Engineer: How does a nanobody grip a surface where a few hydrophobic side chains lie among flexible lysines, polar amides and exposed backbone? That is the problem at this site on a DNA-binding helix-turn-helix protein from Anaerofustis.

The target: MKIDYRKLGKRLKEERKKQGVTQEKLAEYVNLSVSHLSHIENGNEKTSLQTIVNIANVLNVSLDDLLDLDLGKRSMYLTIREIDLLFKDCTKEERKILIDNLNY

The starting nanobody: QVQLQESGGGLVQAGGSLRLSCAASGRSISDYAMGWYRQAPGKEREFVATINARGNPFYADSVKGRFTISRDNAKNTVYLQMNSLKPEDTAVYYCAAADPVVPLGILADEEKYDYWGQGTQVTVSS

Backbone model:
């Protein structure tokens, strides 16, 4: 699985709007320019997964919801091996961030 | 500008339930994110739950699954349903209001809340 940053950005935009938070205010809370946040929400692939996670935490959106993974019913923990297999097309840095954030 | 008054506190046995109410006046709660905080004797005030203006809730880990925050904008009132109460839930519970544009993940920060009620005592006996 490869991470679709356009999809993640779009879902973050949807959640921000659902909460009634402006781009200006969200950018302020995540210490980004409004322009930079706009690019992230529109799927600019120059952003890091860690930046996406930081925005998601401010919005209280879990990474598994953003990735549209159906993890919630059966297992709260993925092993490192399971993450490596599911996300084999991701970079090593991306997999580390996934390991740190998917189980919480 | 908004005035907050909590009610519904009291003495309850462990395992029991209480429902706290926070009545607002002066302004509509529809213009605010609303939260509950608690302070036990000798401890710092701690976050319990928040509900944004759109009705999305967020809970402290220690109360998740046991407590439910809700809002009734027509009655200008916020509620905290507390189930499966434990002695460590004993505290003064405060209602608070924050700017509705504050993102949900930030509403655990008590500094974002501009208006506070007087508090209501909850005592859970073992």
């Amino acid at each position: 699985m490869k991470i679709d940053y356009r999809k993640l950005g779009k879902r973050l935009k949807e959640e921000r709007k659902k909460q009634g938070v402006t781009q200006e205010k969200l950018a302020e809370y995540v210490n980004l320019s409004v322009s930079h946040l706009s690019h992230i929400e529109n799927g600019n692939e120059k952003t890091s997964l860690q930046t996406i996670v930081n925005i998601a935490n401010v919005l209280n959106v879990s990474l598994d919801d953003l990735l549209d993974l159906d993890l919630g019913k059966r297992s709260m923990y993925l092993t490192i091996r399971e993450i490596d297999l599911l996300f084999k097309d991701c970079t090593k840095e991306e997999r580390k961030i996934l390991i740190d954030n998917l189980n919480y | 500008q908004v005035q907050l008054q909590e009610s519904g506190g009291g003495l309850v046995q462990a395992g029991g339930s209480l429902r706290l109410s926070c009545a607002a006046s002066g302004r509509s709660i529809s213009d605010y994110a609303m939260g509950w905080y608690r302070q036990a004797p000798g401890k710092e005030r701690e976050f319990v739950a928040t509900i944004n203006a759109r009705g999305n809730p967020f809970y402290a880990d220690s109360v998740k699954g046991r407590f439910t925050i809700s809002r009734d904008n027509a009655k200008n009132t916020v509620y905290l349903q507390m189930n499966s109460l434990k002695p460590e839930d004993t505290a003064v519970y405060y209602c608070a209001a924050a700017d509705p544009v504050v993102p949900l993940g930030i509403l655990a920060d008590e500094e974002k809340y501009d208006y506070w009620g007087q508090g209501t005592q909850v005592t859970v006996s073992s």

Analyst: Every structure and effect on binding here is a computed estimate, not a measurement. Numbering is sequential along each chain, with no antibody scheme.

In the starting binder's CDR3 loop, Pro103 and Ile106 rest on target Tyr29 and Val58, while the backbones of Leu104 and Gly105 hydrogen-bond to target Gln19 and Val58, respectively. In CDR2, Arg54 bonds to the backbone of target Lys17, and Phe58 lies against target Asn60.

Engineer: The first round changes Phe58 to Lys and Asp109 to Arg. Does that make it a weaker binder?

Analyst: Not weaker; it is predicted to be stronger, in fact. Lys58 stays against target Asn60 and adds a hydrogen bond that a phenyl ring cannot offer. Position 109, in CDR3, has no consistent target contact with either residue. The new bond is a plausible cause, but neither mutation is tested alone. Both carry forward.

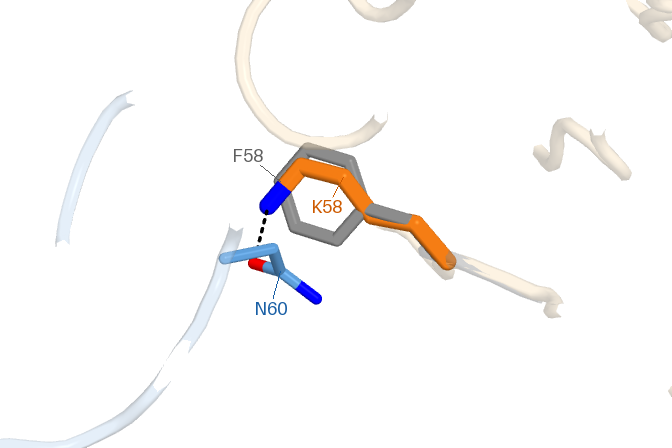
Phe58 to Lys beside target Asn60, with the old side chain gray, the new one orange and target residues blue. Throughout, dashed lines are the polar contacts of just the one model drawn; the discussion ignores those that don't recur across predictions.

Engineer: Could Val102 to Thr, in CDR3, give the binder a tighter hold?

Analyst: No, the predicted hold stays similar to that of the best design so far. Valine only grazes target Tyr29, and the similarly sized threonine grazes Tyr29 and Val21, so its hydroxyl probably has little to gain or lose. Binder Arg54 also picks up contact with target Gly20. Val102 stays.

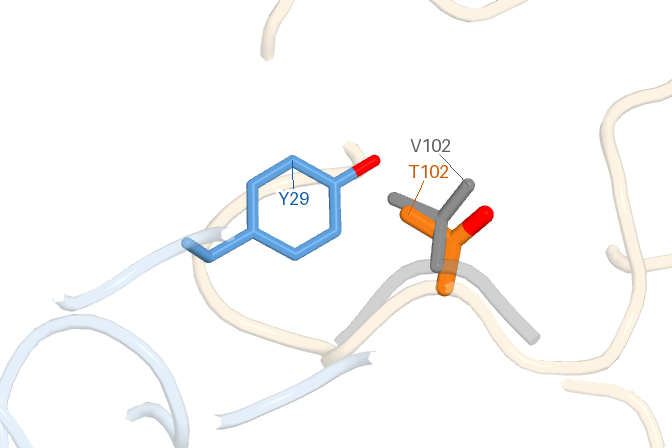
Val102 to Thr, with target Tyr29.

Engineer: Before I put Lys112 to Phe on the order sheet, does it hurt binding?

Analyst: Yes, predicted binding suffers badly. This CDR3 lysine lies against target Tyr29, and with phenylalanine the binder cannot be placed reliably. Pairing aromatic rings sounds attractive, but the spot may need a flexible chain with a polar tip. Lys112 stays.

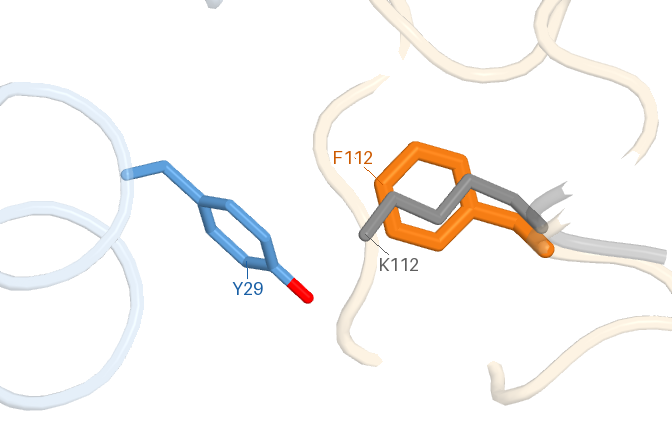
Lys112 to Phe, with target Tyr29.

Engineer: Good or bad for binding: Lys58 to Tyr with Ile106 to Leu?

Analyst: Bad, by a wide predicted margin. Tyr58 still meets target Asn60 but loses the hydrogen bond. Leu106 touches target Tyr29 and Val58 as isoleucine does, though its different branching may fit them less well. Either mutation could be responsible, and neither is kept.

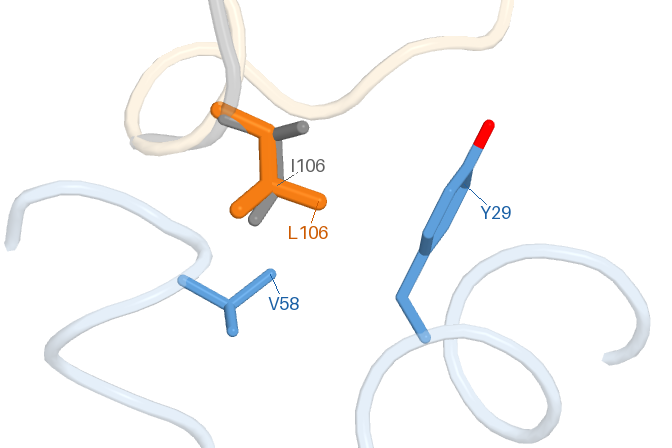
Ile106 to Leu, with target Tyr29 and Val58.

Engineer: Can you tell me whether Asn52 to Val, in CDR2, makes a weaker binder?

Analyst: Yes, a much weaker one in the prediction. Asn52 only brushes target Gln19, yet the valine variant has no dependable binding position. So light a contact does not explain the loss; perhaps asparagine helps shape the loop. It is retained.

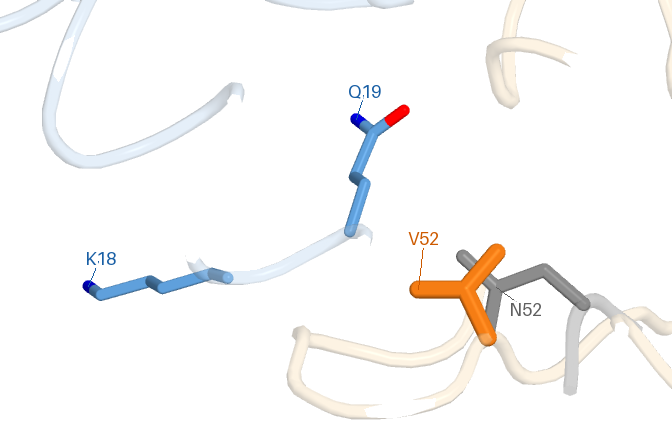
Asn52 to Val, with target Lys18 and Gln19.

Engineer: Could Leu104 to Gly tighten the hold?

Analyst: No, the modelled hold is far looser. Leu104 leans on target Asn60 while its backbone bonds to target Gln19, and with glycine no convincing complex emerges. Glycine could in principle make that bond, so the likelier costs are lost packing and a floppier loop. Leucine stays.

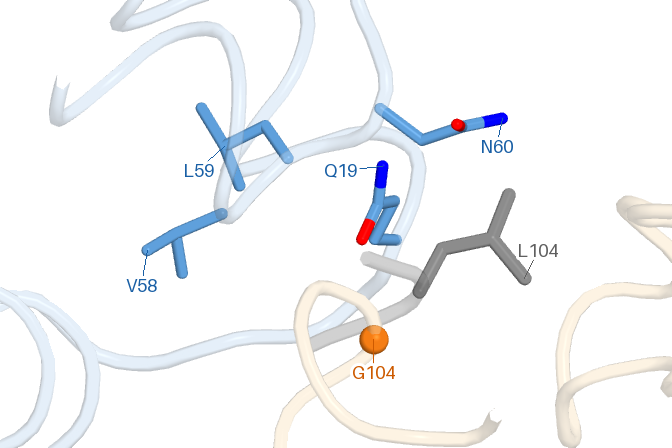
Leu104 to Gly, laid onto the earlier design's pose, with target Gln19, Val58, Leu59 and Asn60.

Engineer: Before I order Gly105 to Ser, does it harm binding?

Analyst: Yes, binding is expected to suffer severely. Gly105 makes a backbone-to-backbone hydrogen bond with target Val58, and the serine variant's placement is uncertain. Such a close approach may leave no room for a side chain, or may require backbone angles that favor glycine. The mutation is dropped.

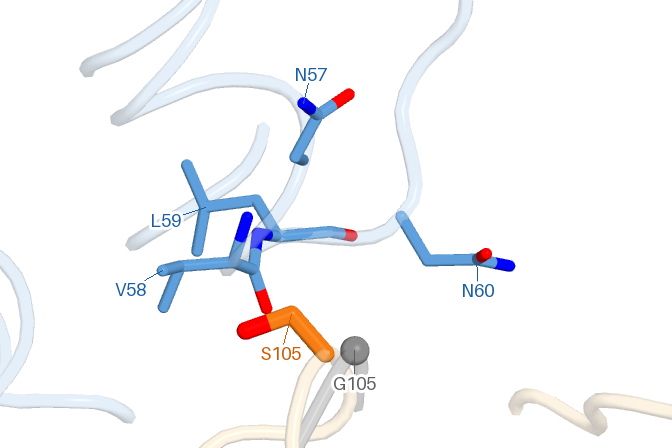
Gly105 to Ser, laid onto the earlier design's pose, with target Asn57, Val58, Leu59 and Asn60.

Engineer: Is Arg54 to Tyr together with Gly105 to Phe good or bad?

Analyst: Very bad, as computed. Arg54 bonds to the backbone of target Lys17 and rests on Gln19, and Gly105 bonds to target Val58; the variant has no trustworthy arrangement to compare. Given the serine result, a ring at 105 could be enough to explain this, so the cost of Tyr54 is unknown. Neither carries forward.

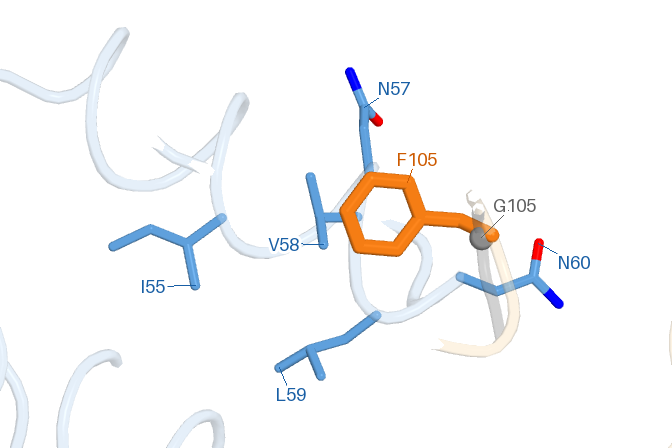
Gly105 to Phe, laid onto the earlier design's pose, with target Ile55, Asn57, Val58, Leu59 and Asn60.

Engineer: I wonder whether Asn56 to Tyr plus Val102 to Leu weakens the binder.

Analyst: No, predicted binding is stronger. In CDR2, Asn56 only skims target Lys18 and Gln19, whereas tyrosine settles against Lys18. Leucine reaches farther than valine and turns a glancing touch on target Tyr29 into real packing. Binder Lys112 also gains a hydrogen bond to Tyr29. The larger side chains seem to close gaps, though this round cannot divide the credit. Both enter the best design so far.

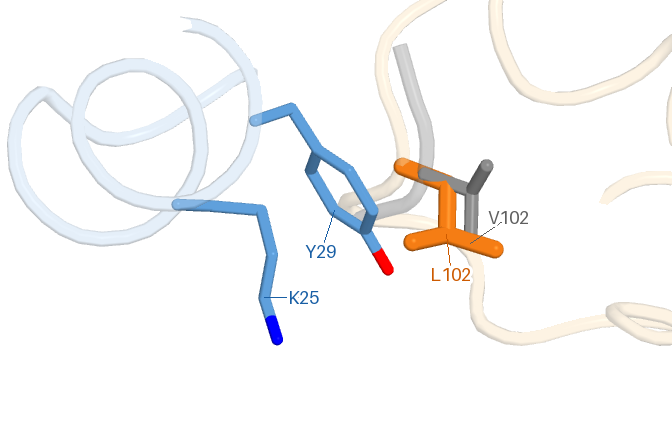
Val102 to Leu, with target Lys25 and Tyr29.

Engineer: Could Tyr56 to Val and Leu102 to Gln give a firmer grip?

Analyst: No, the predicted grip is far looser. The outgoing residues lie against target Lys18 and Tyr29, respectively, and the variant finds no reliable seat. A polar amide may suit the Tyr29 ring poorly, or valine's branching may disturb CDR2. Both mutations are discarded.

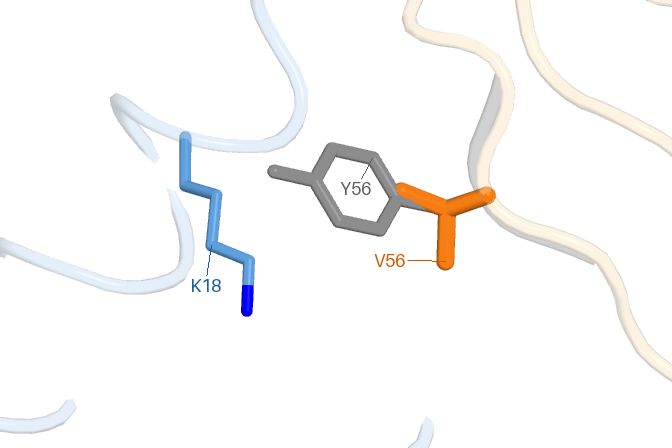
Tyr56 to Val, laid onto the earlier design's pose, with target Lys18.

Engineer: Before Leu102 to Tyr and Leu104 to Trp go on the order sheet, do they hurt?

Analyst: Yes, modelled binding suffers greatly. The leucines fit against target Tyr29 and Asn60, but with the aromatics the complex is too uncertain to read. The added bulk may displace the loop and its backbone bond to target Gln19, though neither ring can be blamed alone. The leucines stay.

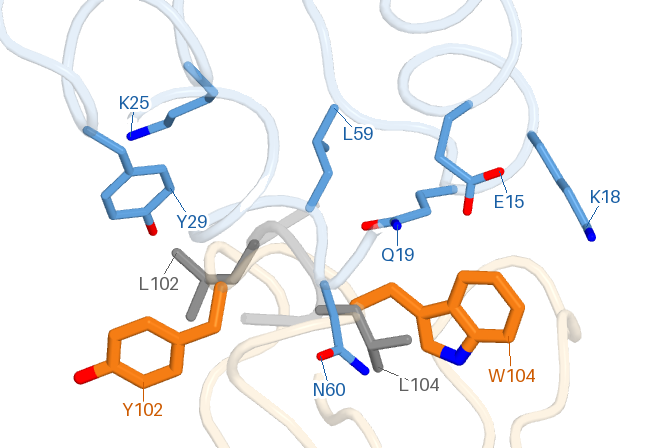
Leu104 to Trp and Leu102 to Tyr, with target residues including Gln19, Tyr29 and Asn60.

Engineer: Good or bad for binding: Pro57 to Ile?

Analyst: Neither, according to the prediction. This CDR2 position makes no lasting target contact before or after, which may be why it tolerates the swap. Binder Asn52 gains a hydrogen bond to the backbone of target Gln19, without evident benefit. Pro57 stays.

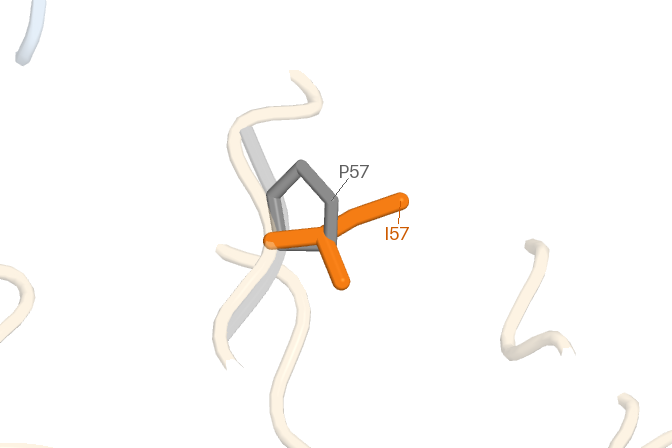
Pro57 to Ile, with no target residue close enough to draw.

Engineer: Does Tyr56 to Ser make this a weaker binder?

Analyst: Not weaker, just about equivalent as modelled. Serine hardly reaches target Lys18, and binder Val101 loses its contact with target Lys25. The ring's packing therefore looks dispensable, which suggests that Leu102 matters more in their earlier joint gain. The best design so far keeps Tyr56.

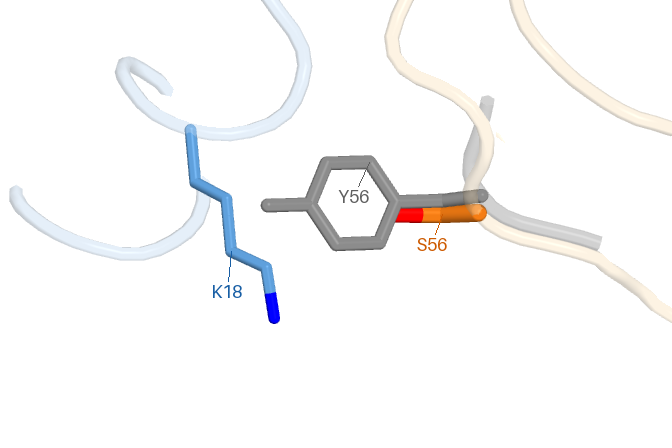
Tyr56 to Ser, with target Lys18.

Engineer: Could Pro103 to Phe with Ile106 to Tyr give a tighter hold?

Analyst: No, the computed hold is much looser. Pro103 nestles among target Val21, Tyr29 and Val58, with Ile106 sharing the latter two, and the variant has no credible bound position. Large rings may overfill this patch, and losing proline may also relax the loop. Neither mutation is kept.

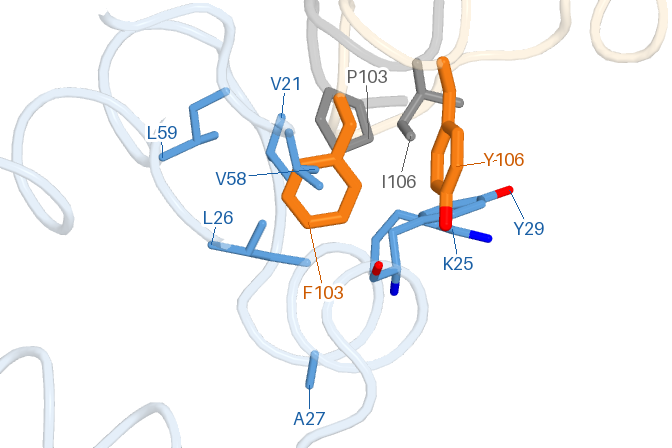
Pro103 to Phe and Ile106 to Tyr, laid onto the earlier design's pose, with target residues including Val21, Tyr29 and Val58.

Engineer: Before I order Tyr56 to Asn with Lys58 to Asn, does binding suffer?

Analyst: No, the pair is predicted to be essentially neutral. Asn56 still sits against target Lys18, and Asn58 preserves both packing and hydrogen bonding with target Asn60. That suggests the bond matters more than the charge at binder position 58. Elsewhere, Leu104 gains packing on target Gln19 as Arg54 loses it, and Val101 slips off target Lys25. Tyr56 and Lys58 remain.

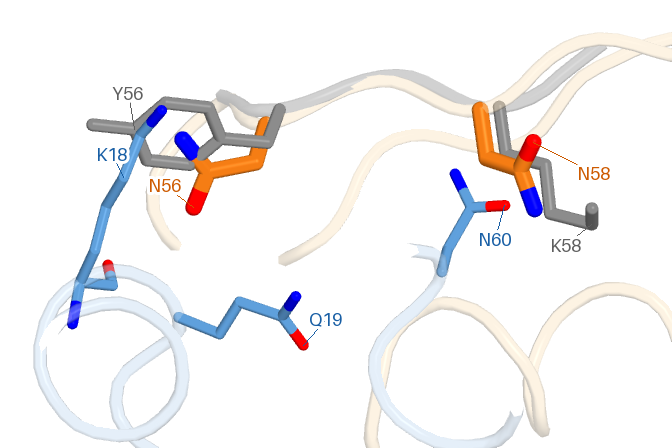
Lys58 to Asn and Tyr56 to Asn, with target Lys18, Gln19 and Asn60.

Engineer: Good or bad: Arg54 to Asn with Ile106 to Leu?

Analyst: Bad, with a large predicted loss. In the best design so far, Arg54 bonds to the backbones of target Lys17 and Lys18, and Ile106 rests on target Tyr29 and Val58. The variant cannot be positioned with confidence. Asparagine may be too short for those bonds, but Leu106 now appears in two poor variants, so the cause is unresolved. Both are dropped.

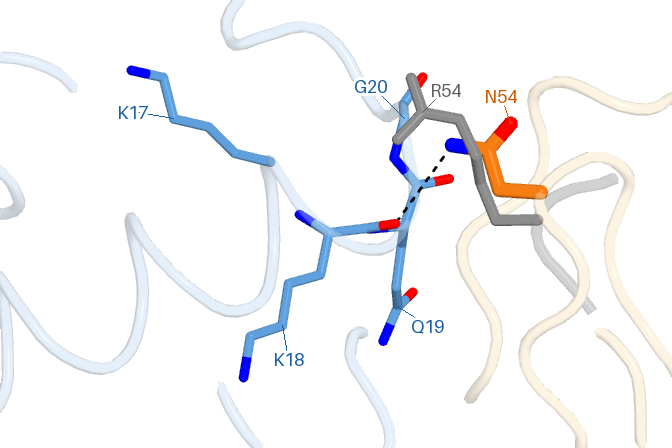
Arg54 to Asn, with target Lys17, Lys18, Gln19 and Gly20.

Engineer: Can you tell me if Val101 to Gly, in CDR3, weakens binding?

Analyst: It strengthens predicted binding, in fact. Valine presses against target Lys25, whereas glycine only brushes Lys25 and Val21. Meanwhile, binder Asp99 forms a salt bridge with that lysine. Removing the side chain plausibly provides the room or flexibility for the opposite charges to meet. Gly101 is kept.

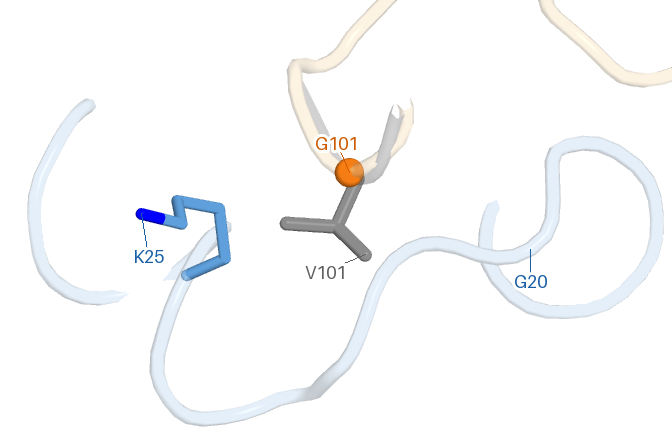
Val101 to Gly, with target Gly20 and Lys25.

Engineer: Which design comes out best overall?

Analyst: The one combining Asn56 to Tyr, Phe58 to Lys, Val101 to Gly, Val102 to Leu and Asp109 to Arg. Its predicted binding is far better than the starting design's, with moderate confidence in the modelled interface.

Its sequence: QVQLQESGGGLVQAGGSLRLSCAASGRSISDYAMGWYRQAPGKEREFVATINARGYPKYADSVKGRFTISRDNAKNTVYLQMNSLKPEDTAVYYCAAADPGLPLGILAREEKYDYWGQGTQVTVSS

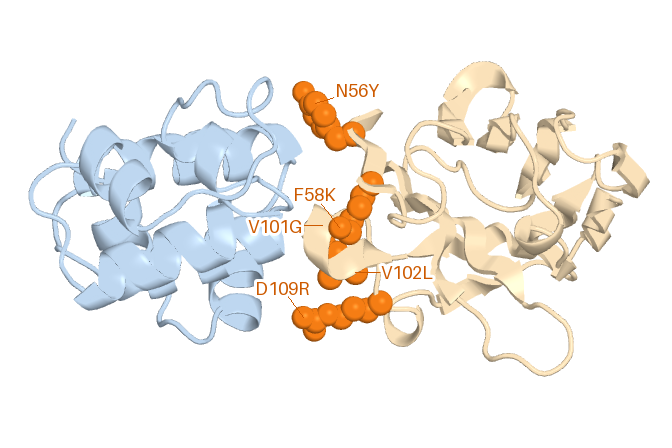
The whole final complex, with the target pale blue, the binder pale orange and side chains that differ from the start as orange spheres.

Engineer: So what does this target want from a binder?

Analyst: The predictions favor a CDR3 with moderately sized hydrophobic side chains: Leu102, Pro103 and Ile106 on the target patch formed by Val21, Tyr29 and Val58, and Leu104 against target Asn60. Backbone hydrogen bonds from Leu104 and Gly105 appear to anchor that loop.

Around this core, they favor polar partners: Arg54 for the target backbone near Lys18, a hydrogen-bonding lysine or asparagine at binder position 58 for target Asn60, Lys112 for target Tyr29, and Asp99 for target Lys25, helped by glycine at 101. Binder positions 56 and 57 allow some variation, and Arg109 has no demonstrated role.

They argue against a side chain at 105, glycine at 104, valine at 52 and phenylalanine at 112. Large aromatics at 102, 103, 104 and 106, and even leucine at 106, also look best avoided, although that evidence comes only from paired mutations.